Mutations in a nanobody designed against the Tsr1 G domain

The target is the Bms1-type G domain of the ribosome biogenesis protein Tsr1 from Schizosaccharomyces pombe.

Target sequence: APKVITIVPLCNNVDSWNVLTNLLRSIDPEASLPKFDKDSISYSTTIDRFKQNLLFLLPKREFYSLIDACKVSDYVIFVLSAVQEVDEFGELIVRTTQGQGISSVLSMVHDLSEVDSLKTRNEVKKSLQSFMNFFFSDQERVFAADVSQDALNVMRALCTSHPR

Starting nanobody (VHH) sequence: EVQLLESGGGEVQPGGSLRLSCAASGFTFSDYSMHWYRQAPGKQREWVSTIFSSGSTLYASSVKGRFTISRDNAKNTLYLQMSSLRAEDTAVYYCAKSLERNGVIVFPHYWGQGTLVTVKP

Here is the predicted structure of the unmutated complex.
Amino acid sequence: APKVITIVPLCNNVDSWNVLTNLLRSIDPEASLPKFDKDSISYSTTIDRFKQNLLFLLPKREFYSLIDACKVSDYVIFVLSAVQEVDEFGELIVRTTQGQGISSVLSMVHDLSEVDSLKTRNEVKKSLQSFMNFFFSDQERVFAADVSQDALNVMRALCTSHPR
Amino acid sequence: EVQLLESGGGEVQPGGSLRLSCAASGFTFSDYSMHWYRQAPGKQREWVSTIFSSGSTLYASSVKGRFTISRDNAKNTLYLQMSSLRAEDTAVYYCAKSLERNGVIVFPHYWGQGTLVTVKP
């Protein structure tokens, strides 16, 4: 059976399909997704390098859609922004999923490249890690969606780790 | 008790400049990131800029290059220097404090009363 992963945007400027594209391109730089169907909410793939079938759920940013997807997932990837706040809706999602007792949580940041200074980028990542760690105490890193090595590290974790 | 008091708002012509101040008390100012937000009538409050306790700064794309955030930790004061003002910058500007030390770009829990900036069309 495939591992099921939900991508959860915590900020309204986050493009979950762009995050998925970056994840796939970390394994295969030539990867392209099928033409976006505006009703698509999932994407299945096999990662030959790790011998793993993955099912990504990309629900619309609506409360019950996100919560239901997280409920059936082996991993949840929360996606934050370097340049926009986690809004009241995003905080509600985090608090609700915390209460659900989801299996495994990974944290990513969208738009880190918009921050020019490497020092400030590191401060942003640490600050966002502290936010996520407040809700999920095992959050040691926030991975940049627009940095190939970070995306690869996330894909490796999805393919080789055991969910709780 | 956390107190945040904004000042410096007013009317300006397009292309003009203003400097906003926020006097802070009730917490160790230097330990926290500080933020400016703004809210135009009938719109949601939007993030403008953040200054970390380290002094590093971030700006929303709509104000980058025109606004400068700064802080004076000896005076417990946050500033926003606004230049090249446009009609769309008209809003009530709020000083905000992060909930946690070292600051996070998240919904802040402590806000001032706001100061009105009006840029005439």

The site on the target includes an acidic stretch from Ser81 to Arg95, with a loop at Ala82 to Asp87. It also takes in a largely helical stretch from Glu114 to Phe135, which mixes polar, aliphatic and aromatic side chains. Residues are numbered sequentially along each chain, not by an antibody scheme.

All structures and effects on binding here are a prediction model's plausible guesses, not measurements. Each mutant is made from the running best, initially the starting nanobody, which has no reliable placement on the target. Mutations always refer to the binder.

1. Asn102Tyr replaces a small amide in CDR3, which has no assignable contacts, with an aromatic ring. For this mutant, we would expect binding to be weaker than the running best's. The binder still cannot be placed with confidence, so no contact explains the decline, and the starting design is kept.

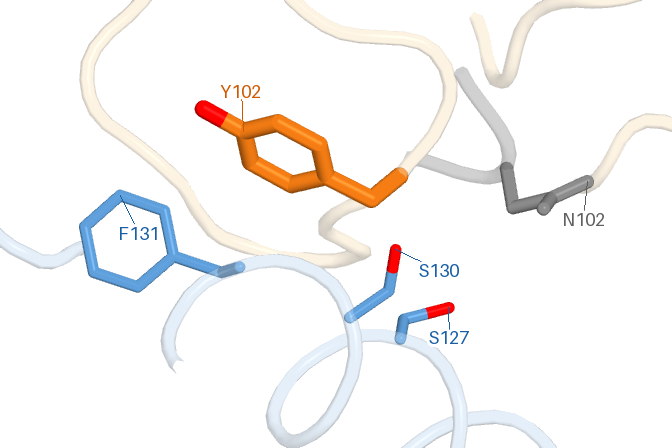
Asn102Tyr near target Ser127, Ser130 and Phe131, with the old binder laid onto the new pose (old side chain gray, new orange, target residues blue). Throughout, dashed lines are the polar contacts of just the one model drawn; the text counts only contacts that most of the models share.

2. Phe52Met + Glu100Trp + Asn102Leu removes a ring from CDR2 and makes CDR3 more hydrophobic, at positions with no defined partners. The predicted affinity shows no real departure from the running best. The placement remains uncertain, suggesting that this added hydrophobic surface is not enough to settle the binder. The mutations are dropped.

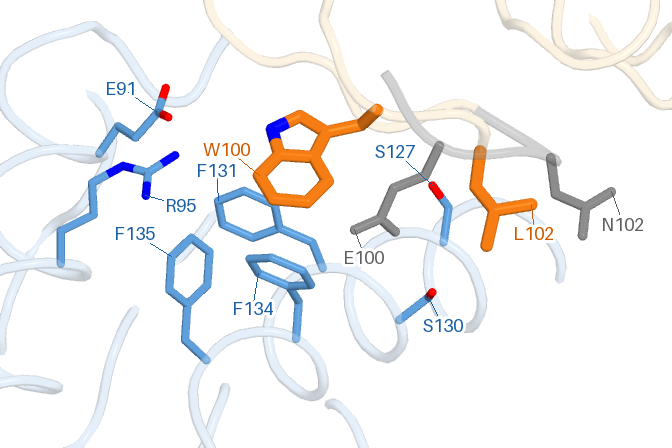
Glu100Trp and Asn102Leu, shown with target Glu91, Arg95, Phe131, Phe134 and Phe135.

3. Leu99Asp + Asn102Tyr + Phe107Arg puts an acid, a phenol and a base into CDR3, again where no contacts can be assigned. The predicted affinity improves, and this mutant becomes the running best. A defined pose appears: binder Arg107 forms a salt bridge with target Glu85, binder Tyr102 makes a backbone hydrogen bond to target Ser127, and binder Asp99 has no consistent partner. A cation plausibly suits the acidic loop, but the gain cannot be assigned to any one mutation.

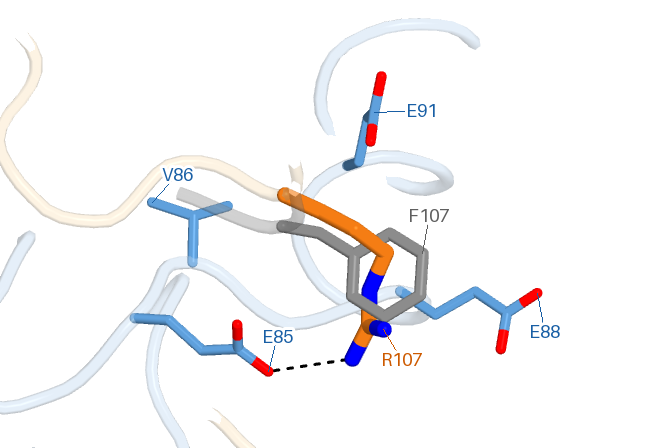
Phe107Arg, shown with target Glu85, Val86, Glu88 and Glu91.

4. Leu58Met + Gly103Thr + Ile105Lys alters CDR2 and CDR3. Leu58 rests on target Val115 and Val124, and Gly103 has a backbone hydrogen bond to target Ser127. Ile105 lies against target Glu85 and pairs backbone to backbone with Val86. Against the running best, the mutant likely ties on binding, and it is not adopted. Met58 meets target Thr120 and Val124, Thr103 adds target Phe131, and Lys105 runs along target Ala82 to Gln84. The backbone bonds survive, and the packing changes may cancel out.

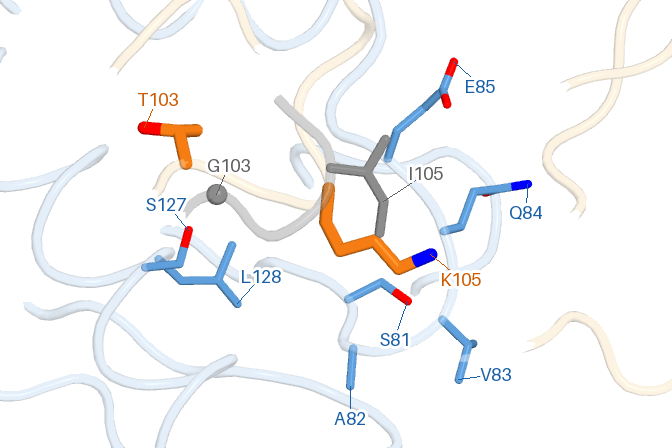
Ile105Lys and Gly103Thr, shown with target Ser81 to Glu85, Ser127 and Leu128.

5. Asp99Leu + Tyr102Asn + Arg107Ile restores the starting residues at 99, which has no steady contact, and 102, which bonds to target Ser127, and removes the arginine paired with target Glu85. Following these mutations, predicted binding is greatly reduced, and mutant 3 stands. No reliable pose remains. The sequence differs from the start only by Ile107, so that residue alone appears unable to anchor CDR3.

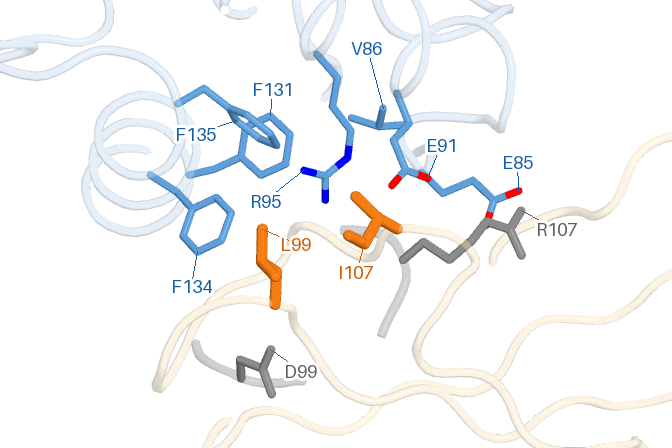
Arg107Ile and Asp99Leu, shown with target Glu85, Val86, Glu91, Arg95 and Phe131.

6. Ile105Lys, now alone, changes the residue that touches target Glu85 and pairs with the Val86 backbone. We would expect weaker binding than the running best's, and the mutation is dropped. The pose shifts, and Lys105 leaves the loop for target Ser130, Phe131 and Phe134, losing its backbone bond. Lysine seems to hold this position poorly, which the accompanying mutations in mutant 4 may have offset.

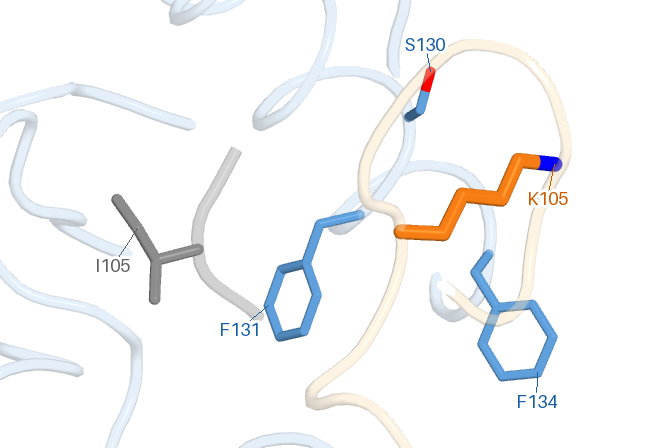
Ile105Lys near target Ser130, Phe131 and Phe134, with the old binder laid onto the new pose.

7. Arg107Ala cuts away the side chain that forms the salt bridge with target Glu85. The computed affinity is about level with that of the running best, which is retained. Ala107 gains a main-chain hydrogen bond with target Val86, while binder Phe52 and Leu58 pick up target Val124 and Thr120, respectively. The salt bridge appears dispensable, perhaps because these contacts compensate.

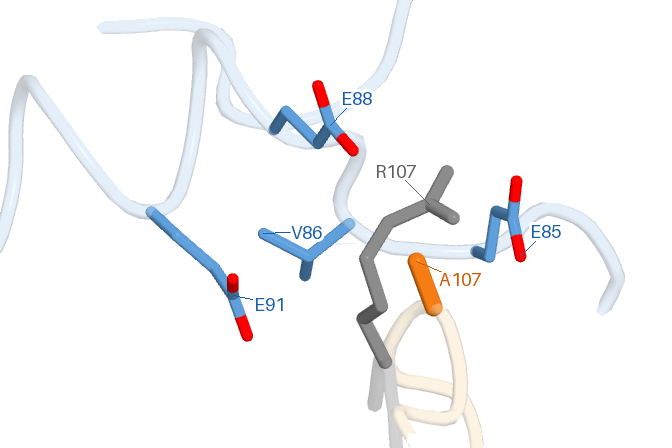
Arg107Ala, shown with target Glu85, Val86, Glu88 and Glu91.

8. Ser54Arg replaces a CDR2 serine that is hydrogen-bonded to target Glu123. The predicted affinity declines, so serine stays. The binder no longer has a dependable pose. Although arginine could in principle pair with the glutamate, it may be too long for a spot that suits a short hydroxyl, and target Lys119 could repel it.

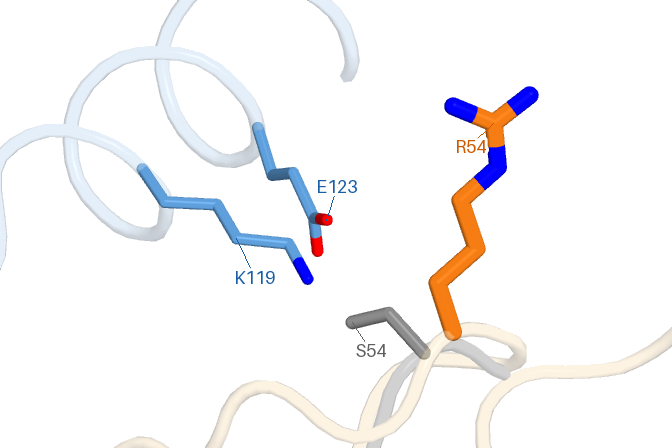
Ser54Arg, shown with target Lys119 and Glu123.

9. Tyr102Ala removes the ring from a residue whose contact is a backbone hydrogen bond to target Ser127. Against the running best, it is predicted to tie, and tyrosine is kept. Ala102 only grazes that serine, while binder Val104 gains target Phe131 and binder Val106 gains target Val86. In this pose the ring seems to add little that its neighbours cannot replace.

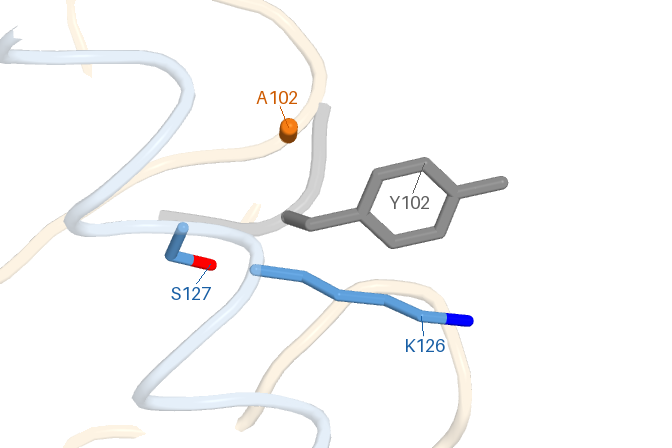
Tyr102Ala, shown with target Lys126 and Ser127.

10. Val104Ile enlarges a CDR3 residue that sits against target Ser127 and makes a backbone hydrogen bond to it. Following this mutation, modelled binding is reduced, and valine is retained. Ile104 touches target Ser127 and Leu128 but loses the hydrogen bond. The extra bulk may push the backbone off the helix, a cost that a new salt bridge from binder Arg107 to target Glu88 apparently does not cover.

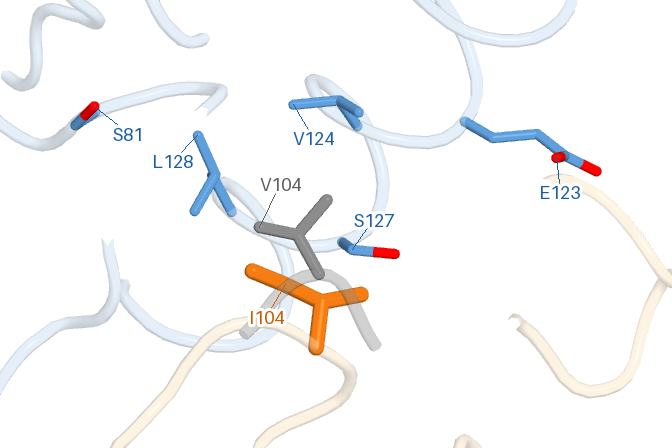
Val104Ile, shown with target Glu123, Val124, Ser127 and Leu128.

11. Ile105Leu moves the branch point of the side chain lying on target Glu85. For this mutant, we would expect binding to be stronger than the running best's, and it is carried forward. Leu105 keeps the backbone bond with target Val86 and now contacts target Ala82 and Val124. Binder Phe52, Leu58 and Val106 gain packing, while framework Trp47 leaves target Gln84 and Glu85. Leucine's shape probably fits better into the nonpolar space between the target's loop and helix.

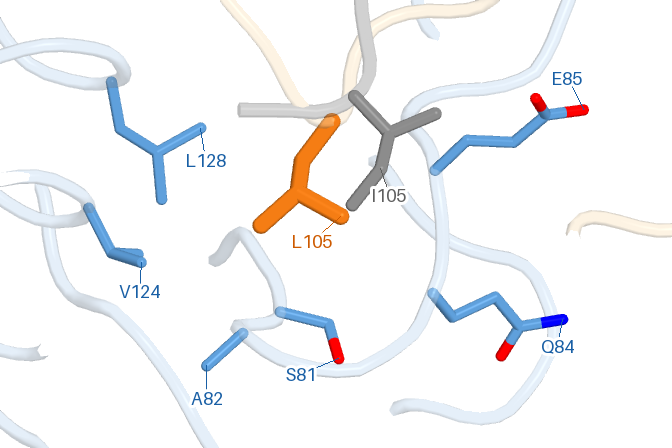
Ile105Leu, shown with target Ala82, Glu85, Val124 and Leu128.

12. Arg107Ile replaces an arginine that now lies along target Glu85, forms a salt bridge with it and pairs with the Val86 backbone. The predicted affinity is an improvement, making this the running best. Ile107 keeps the backbone bond and settles against target Asp87 and Glu88, while binder Lys64 loses its salt bridge to target Asp116. With Leu105 in place, compact packing seems to be worth more here than charge pairing.

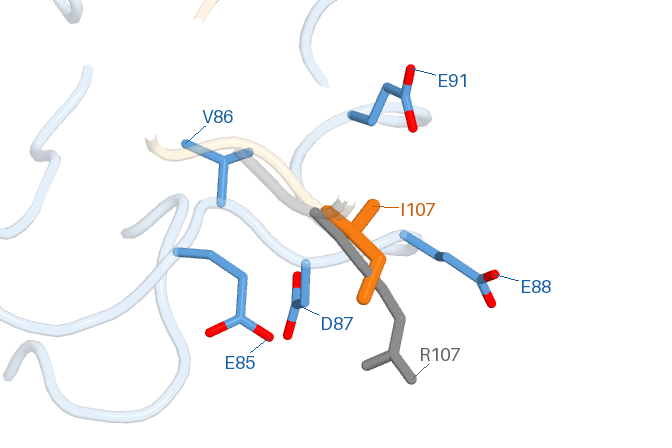
Arg107Ile, shown with target Glu85 to Glu88 and Glu91.

13. Phe52Tyr + Tyr102Arg + Ile107Tyr changes residues across the interface. Phe52 rests on target Glu123, and Ile107 on target Asp87 and Glu88. Tyr102 by now hydrogen-bonds to target Glu91 and lies against Phe131, Phe134 and Phe135. The predicted affinity declines sharply, and mutant 12 stands. No trustworthy pose remains. Lost aromatic packing at 102 and crowding at 107 are both plausible causes, but neither is isolated.

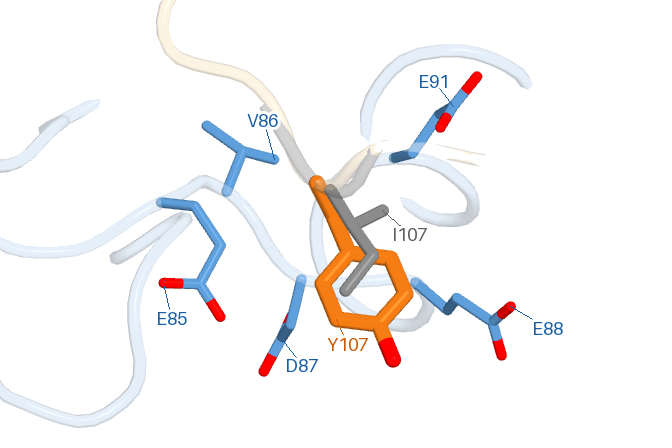
Ile107Tyr, shown with target Glu85 to Glu88 and Glu91.

14. Tyr102Asn + Leu105Ile + Ile107Arg brings back earlier residues. It removes the ring on the target's phenylalanines, the leucine now on target Val124 and Leu128, and the isoleucine on target Asp87 and Glu88. Against the running best, it is predicted to lose by a wide margin and is discarded. Asn102 makes only a backbone bond to target Ser127, Ile105 turns to target Val83 through Glu85, and Arg107 regains its salt bridge. Polar contacts gained here and elsewhere apparently cannot replace the hydrophobic packing.

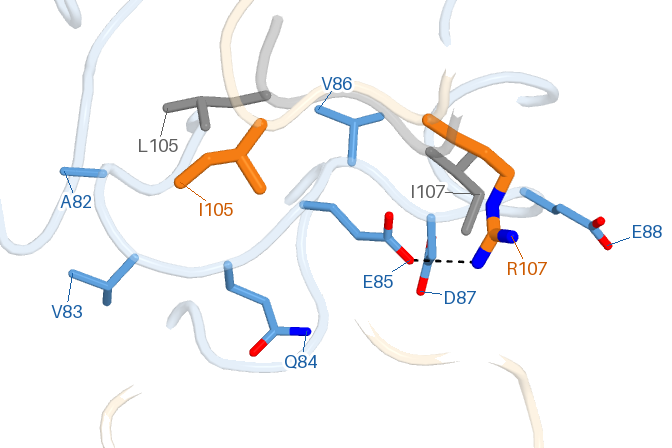
Leu105Ile and Ile107Arg, shown with target Ala82 to Glu88.

15. Leu105Tyr + Ile107Trp + His109Arg enlarges the residues paired with target Val86 and replaces a CDR3 histidine hydrogen-bonded to target Glu91. Following these mutations, computed binding is greatly reduced, and none is kept. The backbone pairing persists, and Tyr105 and Trp107 add hydrogen bonds to target Ala82 and Glu88, respectively. Arg109 forms a salt bridge with target Glu91 but approaches target Arg95. Binder Tyr102 loses its hydrogen bond, and binder Phe52 and Ser56 lose packing, so both displacement and charge repulsion may contribute.

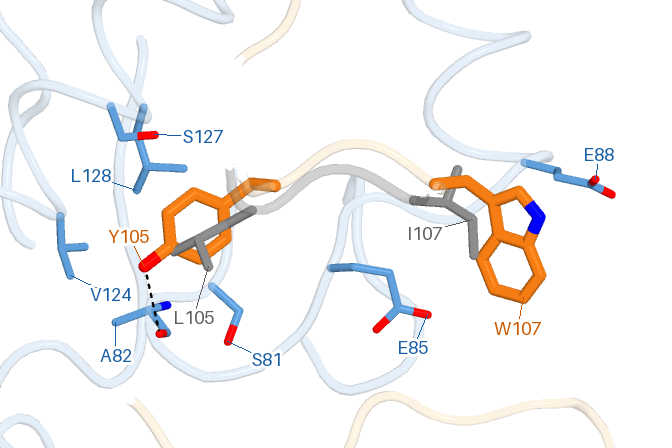
Leu105Tyr and Ile107Trp, shown with target Ala82, Glu85, Glu88, Val124 and Leu128.

16. Val104Ala + Ile107Ala + His109Lys trims the side chains resting on target Ser127 and on target Asp87 and Glu88, and replaces the histidine bonded to target Glu91. We would expect binding to be weaker than that of the running best, which stays. The alanines keep their backbone bonds but lose their packing, and Lys109 finds no stable partner. Backbone bonds alone seem to give an incomplete fit, though each mutation's share is unknown.

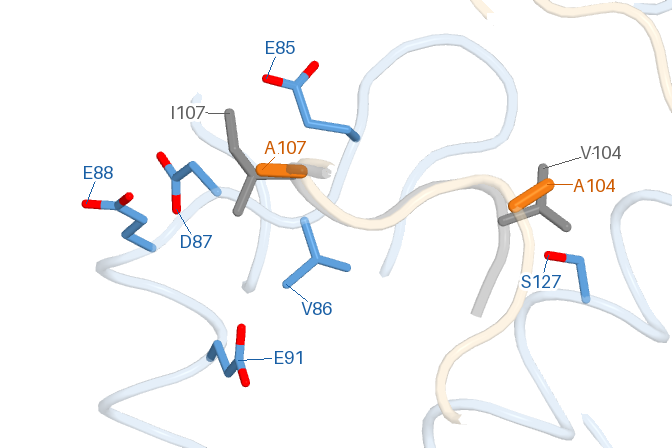
Ile107Ala and Val104Ala, shown with target Val86, Asp87, Glu88 and Ser127.

17. Ile107Phe puts an aromatic ring at the position that pairs with target Val86 and touches Asp87 and Glu88. The predicted affinity shows a large decline from the running best, so isoleucine stays. Phe107 keeps the same partners, but binder Tyr102 loses target Glu91 and Phe131, and binder Trp47 returns to target Gln84 and Glu85. The larger ring probably reseats the binder at the expense of contacts elsewhere in CDR3.

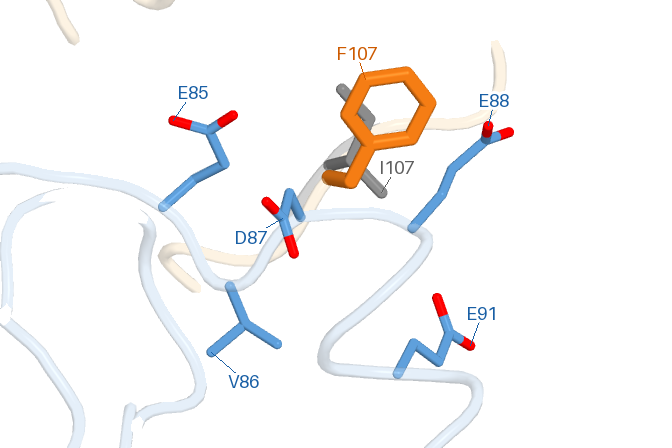
Ile107Phe, shown with target Glu85 to Glu88 and Glu91.

The best design overall is mutant 12, which carries Leu99Asp + Asn102Tyr + Ile105Leu + Phe107Ile relative to the start. It is predicted to bind far better than the starting nanobody, and its interface is modelled with moderate confidence.

Final sequence: EVQLLESGGGEVQPGGSLRLSCAASGFTFSDYSMHWYRQAPGKQREWVSTIFSSGSTLYASSVKGRFTISRDNAKNTLYLQMSSLRAEDTAVYYCAKSDERYGVLVIPHYWGQGTLVTVKP

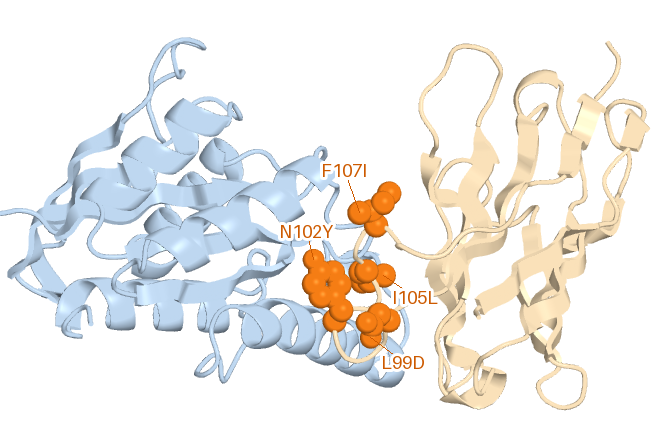
The whole final complex, with the target pale blue, the binder pale orange and the side chains that differ from the start as orange spheres.

The predictions favor a CDR3 whose backbone pairs with target Val86 at binder positions 105 and 107, with medium-sized aliphatic side chains at both. Leucine at 105 reaches target Val124 and Leu128, and isoleucine at 107 lies against target Asp87 and Glu88. Beside them, binder Val104 fits against target Ser127, and binder Val106 touches target Val86 and Phe131. In this setting, tyrosine at 102 covers the target's phenylalanine patch and joins binder His109 in hydrogen bonding to target Glu91, although it does not help the starting design on its own. Binder Asp99 is present in every confidently placed design, but it has no steady contact and is never tested alone.

Outside CDR3, the favored design offers small hydroxyls, Ser54 and Ser56, to target Glu123, with Phe52 against the same glutamate and Leu58 on target Val115 and Thr120. Framework Tyr37 and Trp47 rest on target Glu85 and Val83, respectively.

The predictions disfavor phenylalanine at binder position 107, combinations that put other large rings at 105 or 107, a lone change to lysine at 105, isoleucine at 104 and arginine at 54. Although the site is acidic, they favor close-fitting side chains and intact backbone hydrogen bonds over added positive charge.